Side-chain replacements in a minibinder against a PaaI family thioesterase

The target is a PaaI family thioesterase from Cytobacillus gottheilii.

Target sequence: MMEPYIQLNANKKIPVPPIAKLIGFFPTEIKSGETTFELETKEVHFNPMGTVHGGVLSDLADAAMGLAYSTLLKENETFTTIELKINFLKPIWLTTLKAHAKVIKKGKTIGYIDCSIYDGDGAIVAMASSTCMTLTGENAKNRKLENNT

Starting binder: NEEEEEVLLRLARRIAYWYAPDPPADPNAKGKDGKDKKKKKARKKMVKRLLKLDKKDLLQVLLYFIQ

Computed backbone of the complex, before any changes:
Amino acid sequence: MMEPYIQLNANKKIPVPPIAKLIGFFPTEIKSGETTFELETKEVHFNPMGTVHGGVLSDLADAAMGLAYSTLLKENETFTTIELKINFLKPIWLTTLKAHAKVIKKGKTIGYIDCSIYDGDGAIVAMASSTCMTLTGENAKNRKLENNT
Amino acid sequence: NEEEEEVLLRLARRIAYWYAPDPPADPNAKGKDGKDKKKKKARKKMVKRLLKLDKKDLLQVLLYFIQ
Repeated sequence: MMEPYIQLNANKKIPVPPIAKLIGFFPTEIKSGETTFELETKEVHFNPMGTVHGGVLSDLADAAMGLAYSTLLKENETFTTIELKINFLKPIWLTTLKAHAKVIKKGKTIGYIDCSIYDGDGAIVAMASSTCMTLTGENAKNRKLENNT
Repeated sequence: NEEEEEVLLRLARRIAYWYAPDPPADPNAKGKDGKDKKKKKARKKMVKRLLKLDKKDLLQVLLYFIQ
């Protein structure tokens, strides 16, 4: 019983989002409307100048904000991200990043989410925001994973 | 942590709503109410399986279904 999703999805291990596995970020804490993610940076994350690529930070923030938003959804709802913005505030080398995402506002259809990313010394290195749209009914069915068991 | 457990339960129920397997077709099924009860049972079963995962694995599965 250590891998019950494999039993639900025969012959497969616990699924990990491919981009989260490729980059190496993972969620560590979850509350209503809030998540924390971590990423240990490595040289594979660096641009040619030797600092972490902005795309790595963007993917980290997007995952944290998306999971935070999902904690406020009803069972029959899903969402899609309409906008993602990120500001890169400090260059990053080898460190452990923490991303803290918080839903700032969830209206009937439109939500706004914040994410701050900190380095291992607690300095803020990036700030992001996103706008999410809550989907119900037929639109929510179109977001369902097609190849899931 | 009680708040965390409630959030994890809510998310597991949401995933099971969308992704619990459909019950097999049964020519003896007694109309729509029988299919709804079997679907509910399948969702409850999936929720129980998800919540048996340790926290790290459960969070990864939750993230997988959001992406």

Nothing here is measured in a lab: the structures and the effects of replacements are all computed predictions.

I15T registers as a possible gain in predicted affinity over the starting binder. Neither isoleucine nor threonine at this helix 1 position makes lasting contact with the target, so direct contacts do not explain the gain. This variant becomes the current lead.

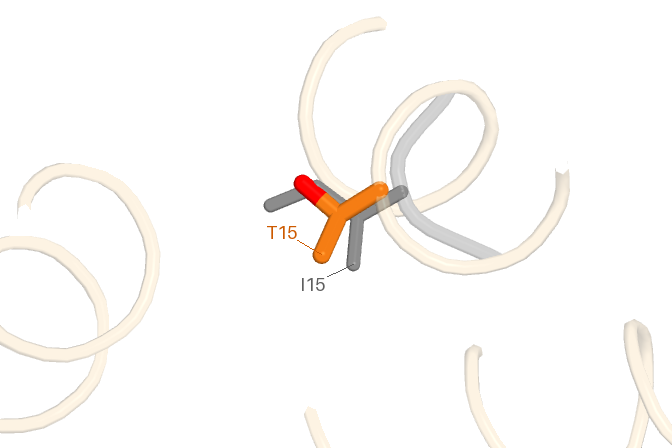
I15T, with the old side chain gray and the new one orange; target residues, blue in close-ups, are too distant to appear. The close-ups each come from a single predicted structure, whose polar contacts are dashed; the text counts only contacts that most of the models share.

Following E3W+L50Q+L59F, predicted affinity falls sharply against the current lead. The variant cannot be placed reliably on the target. In the lead, binder L50 rests on target L8 and binder L59 on target P27 and I30, while binder E3 only grazes the surface. Disturbing either leucine's nonpolar packing could be responsible, but the effects cannot be separated.

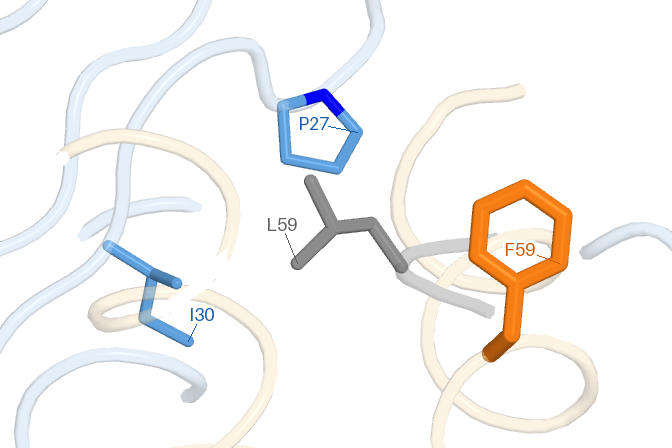
L59F, overlaid on the earlier design's pose, with target P27 and I30.

L11M+D36K+I66L classes as affinity-neutral in the prediction and is not kept. Methionine retains the leucine's contacts with target S70 and T71 and also reaches target I30 and L67. Binder L66 adds target F79, and position 36 stays out of the interface. The extra packing brings no net benefit in this combination.

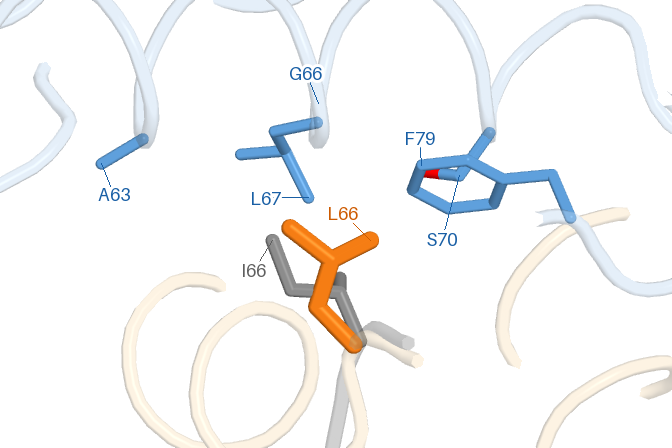
I66L beside target G66, L67 and F79.

W18H leaves the binder neither more nor less potent in modelled binding. The smaller ring gives up packing against target T78 but hydrogen-bonds to the backbone of target E75 as well as E77. The exchange seems even on this polar loop, and the lead is unchanged.

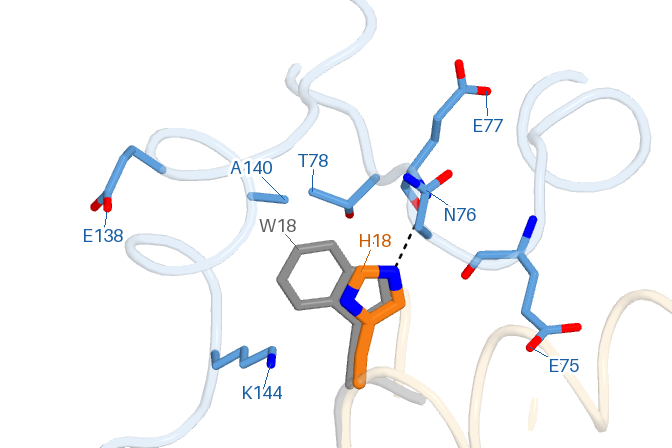
W18H beside target E75, N76, E77 and T78.

L11Q+R43Y is flagged for a large loss of predicted affinity, and no dependable pose emerges. Binder R43 has no stable contact in the lead, whereas binder L11 lies against target S70 and T71. A polar amide in that packed site is the likelier cause, though neither replacement is tested alone.

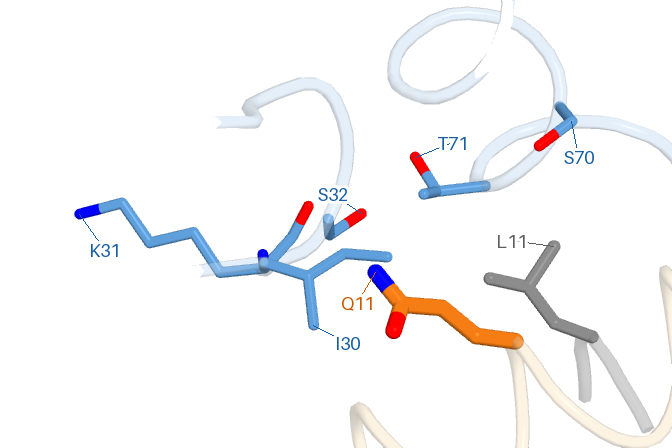
L11Q, overlaid on the earlier design's pose, with target I30, S70 and T71.

With W18F+I66L, computed affinity holds at the level of the current lead, which stays. Phenylalanine cannot donate tryptophan's hydrogen bond to the target E77 backbone, but it still covers target N76, E77 and T78 and adds A140. Binder L66 again reaches target F79. That hydrogen bond appears dispensable, at least in this pairing.

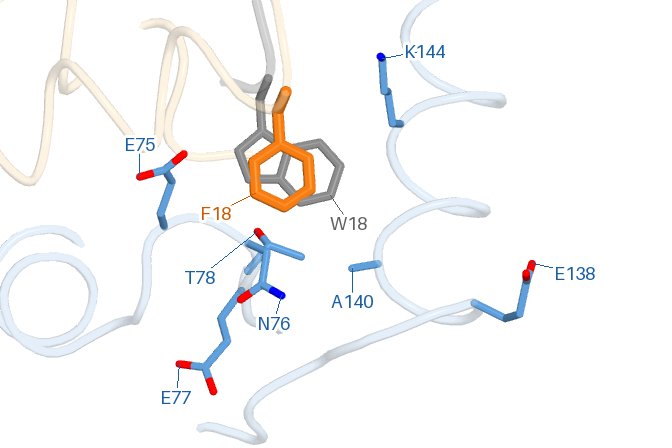
W18F with target N76, E77, T78 and A140.

W18H+I66L is also predicted to be affinity-neutral. Histidine again bonds to the backbone of target E75 and E77, and leucine lies on target G66, L67 and F79. Both sites seem to tolerate these side chains without rewarding the combination, so the pair is set aside.

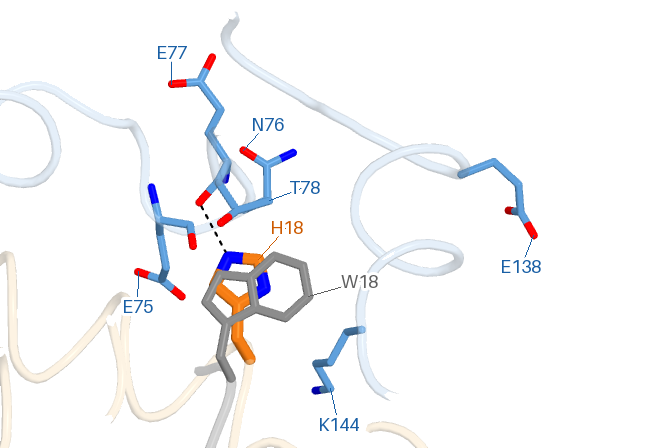
W18H near target E75, N76 and E77.

L63I renders the binder less potent in predicted binding. In helix 3, leucine touches target P17 and F37; isoleucine keeps F37 but trades P17 for P27. Since the two are equally large and similarly hydrophobic, shape probably matters, with branching next to the backbone suiting the site or the helix less well.

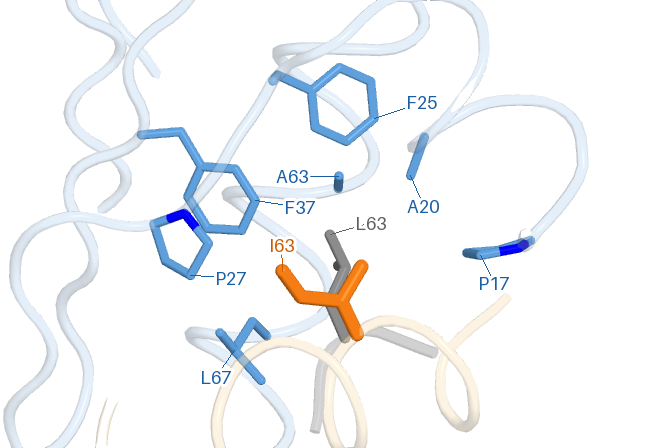
L63I among target P17, P27 and F37.

R49E registers as probably making no difference to computed affinity and is not retained. The helix 2 arginine leans on target N9, and glutamate hydrogen-bonds to the same residue. A neutral amide can partner either side chain, which may be why reversing the charge matters so little.

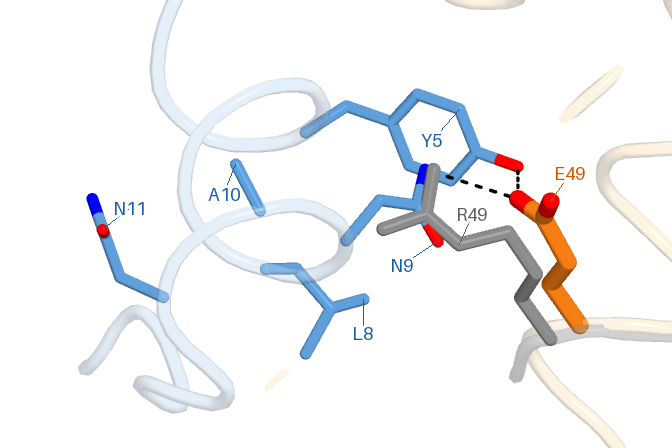
R49E beside target Y5, L8 and N9.

After K55S+F65W, expected affinity drops far below that of the current lead. Binder K55 only brushes target T28 beforehand, and F65, S55 and W65 all lack persistent target contacts. Yet the pose moves, with binder D57 leaving target I14 and binder V61 meeting target I6. The bulkier ring may reseat helix 3, but either replacement could contribute.

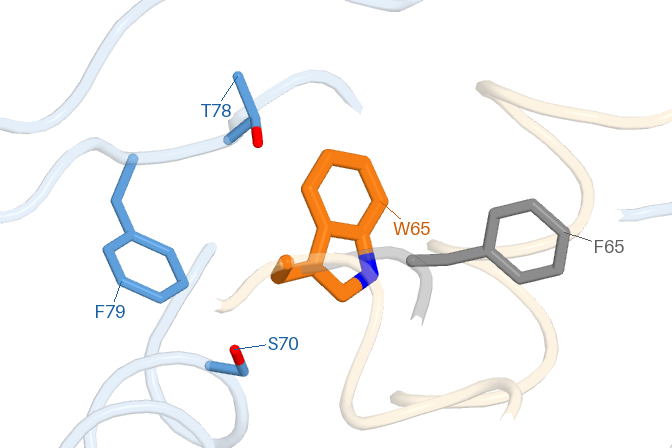
F65W, with the old binder overlaid on the new pose, near target S70, T78 and F79.

L11M+W18H+K38A classes as affinity-enhancing in the prediction, and all three replacements pass into the current lead. Methionine extends to the hydrophobic target residues I30 and L67, histidine bonds to the backbone of target E75 and E77, and position 38 has no regular target partner. L11M and W18H have each appeared in neutral variants, so the gain may come from their pairing or indirectly from alanine, which favors helices.

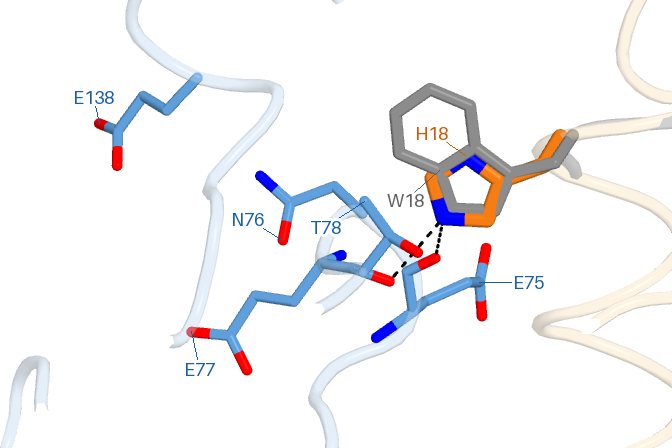
W18H against target E75, N76, E77 and T78.

K40E has no appreciable effect on modelled binding strength and is not carried forward. Neither side chain at this helix 2 position engages the target. Elsewhere, binder Q67 gains hydrogen bonds to target T78 and the F79 backbone, without evident benefit.

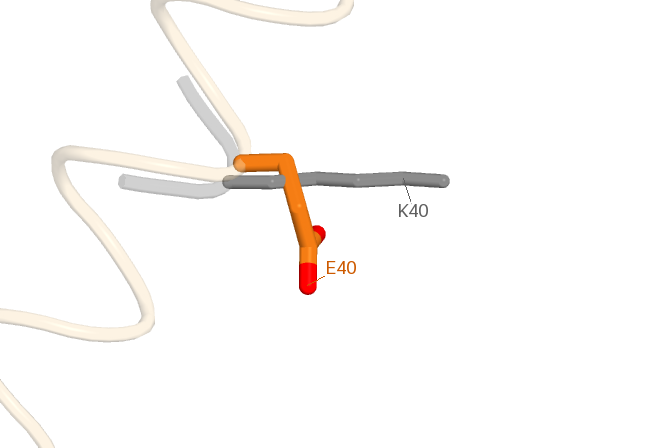
K40E, with no target residue near enough to draw.

E3D+R49E is flagged as a possible gain in predicted affinity and becomes the current lead. Aspartate drops a marginal contact with target K31 and S32, while position 49 exchanges a hydrogen bond to the target L8 backbone for packing against target Y5. Binder K55 switches from the target T28 backbone to a salt bridge with target E29, although binder E4 also approaches that like charge. The salt bridge may help, but R49E alone is neutral on an earlier lead, and neither replacement can take sole credit.

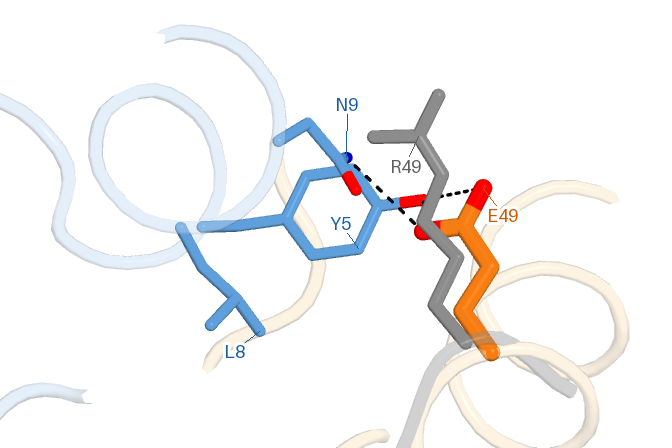
R49E with target Y5, L8 and N9.

Following M11Q+L63F, computed affinity decreases steeply. Glutamine hydrogen-bonds to target S70 but abandons target I30 and L67. Phenylalanine keeps target P17 and F37 and spreads onto A20, F25 and A63, while the pose shifts and binder R14 loses its bond to target T78. Both variants with glutamine at 11 fare badly, suggesting a need for nonpolar packing there, though crowding at 63 could also contribute.

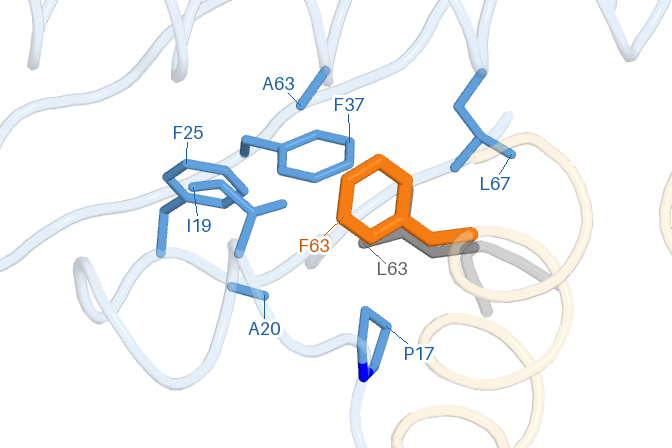
L63F among target P17, A20, F25, F37 and A63.

Y64W comes out as affinity-reducing in the prediction. Tryptophan retains tyrosine's contacts with target P4, P15, V16 and P17 and adds P18. However, binder K55 loses its salt bridge and binder F65 leaves target P4. Aromatic rings suit prolines, but the larger one may fit at the expense of the rest of helix 3.

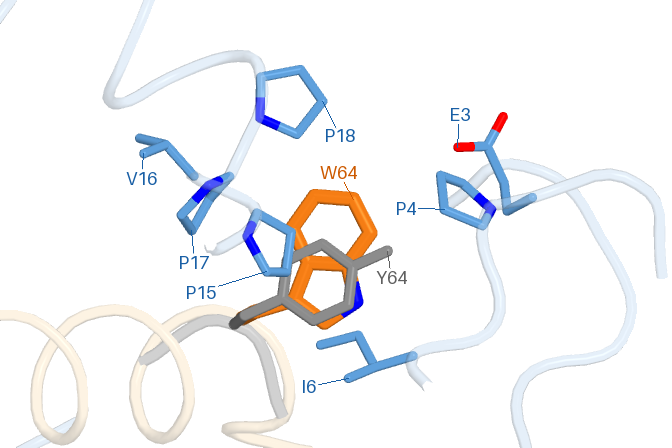
Y64W over target P4, P15, V16, P17 and P18.

F65K makes the binder far less potent in modelled binding. In the current lead, phenylalanine sits against target P4; lysine finds no lasting partner. Binder P21 and M46 also release target Y5, and binder L53 moves from target I14 to I6. Together with the earlier variant containing F65W, this suggests that phenylalanine helps organize the surrounding interface.

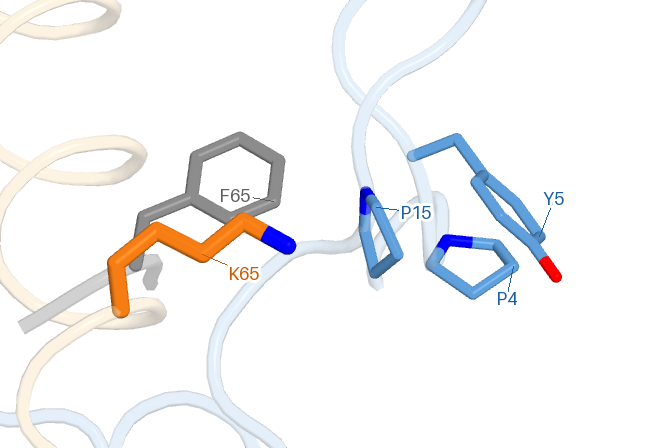
F65K near target P4, Y5 and P15.

L63V registers as a possible loss of predicted affinity. Valine keeps target P17 and F37 and even adds P27 and L67, while binder Q67 loses its bond to the target F79 backbone. The local contacts do not explain the loss, but valine shares isoleucine's beta branching, again pointing to a preference for leucine's shape.

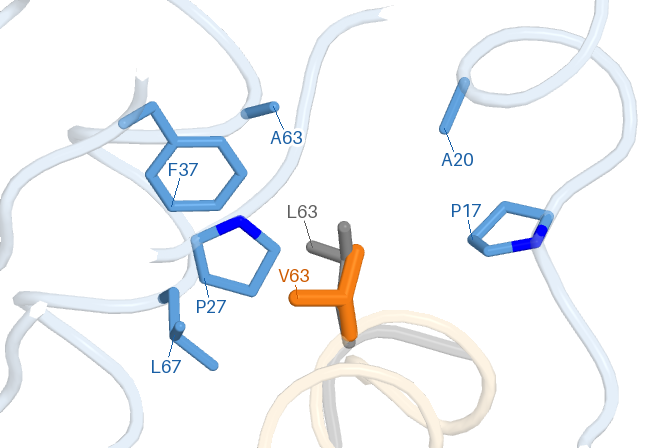
L63V among target P17, P27, F37 and L67.

With M46F, expected affinity is maintained, and the current lead stands. The side chain moves from target Y5 to target L8, binder M11 leaves target S70, and binder Y64 and F65 both leave target P4. Losing P4 at no net cost suggests that this contact alone does not account for the importance of binder F65.

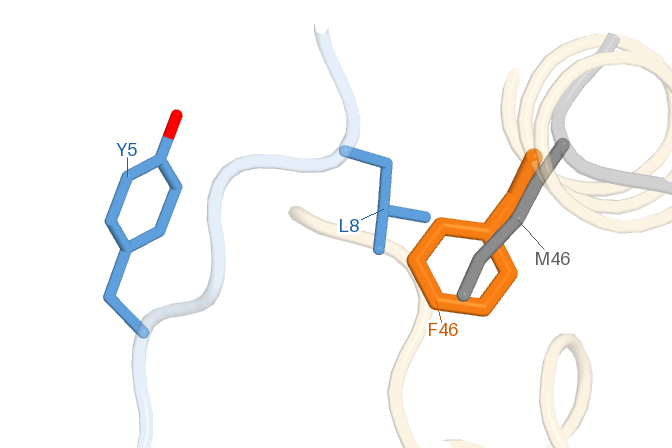
M46F beside target Y5 and L8.

The best design overall carries E3D+L11M+I15T+W18H+K38A+R49E and is predicted to bind far better than the starting binder.

Final sequence: NEDEEEVLLRMARRTAYHYAPDPPADPNAKGKDGKDKAKKKARKKMVKELLKLDKKDLLQVLLYFIQ

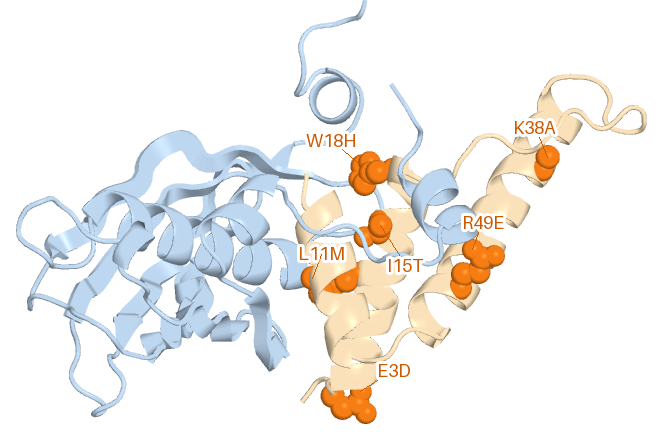
The whole final complex, with the target pale blue, the binder pale orange and side chains that differ from the start as orange spheres.

For this target, the predictions favor closely fitted hydrophobic side chains on binder helix 3: leucine at 63 against target P17 and F37, tyrosine at 64 across the target's prolines, and phenylalanine at 65. Nearby, binder L59 covers target P27 and I30, and either isoleucine or leucine at 66 serves against target G66, L67 and F79. On helix 1, they favor methionine or leucine at 11 and accept histidine, tryptophan or phenylalanine at 18, beside the target loop from E75 to E77. Polar links from binder R10 to target T71, binder R14 to target E77 and T78, and binder K55 to target E29 accompany the best design, though none is tested in isolation.

The predictions disfavor beta branching at binder position 63, tryptophan at 64, lysine at 65 and, less certainly, glutamine at 11 and tryptophan at 65. Extra contacts are a poor guide on their own, since several variants add them while disturbing the rest of the interface and are predicted to bind more weakly.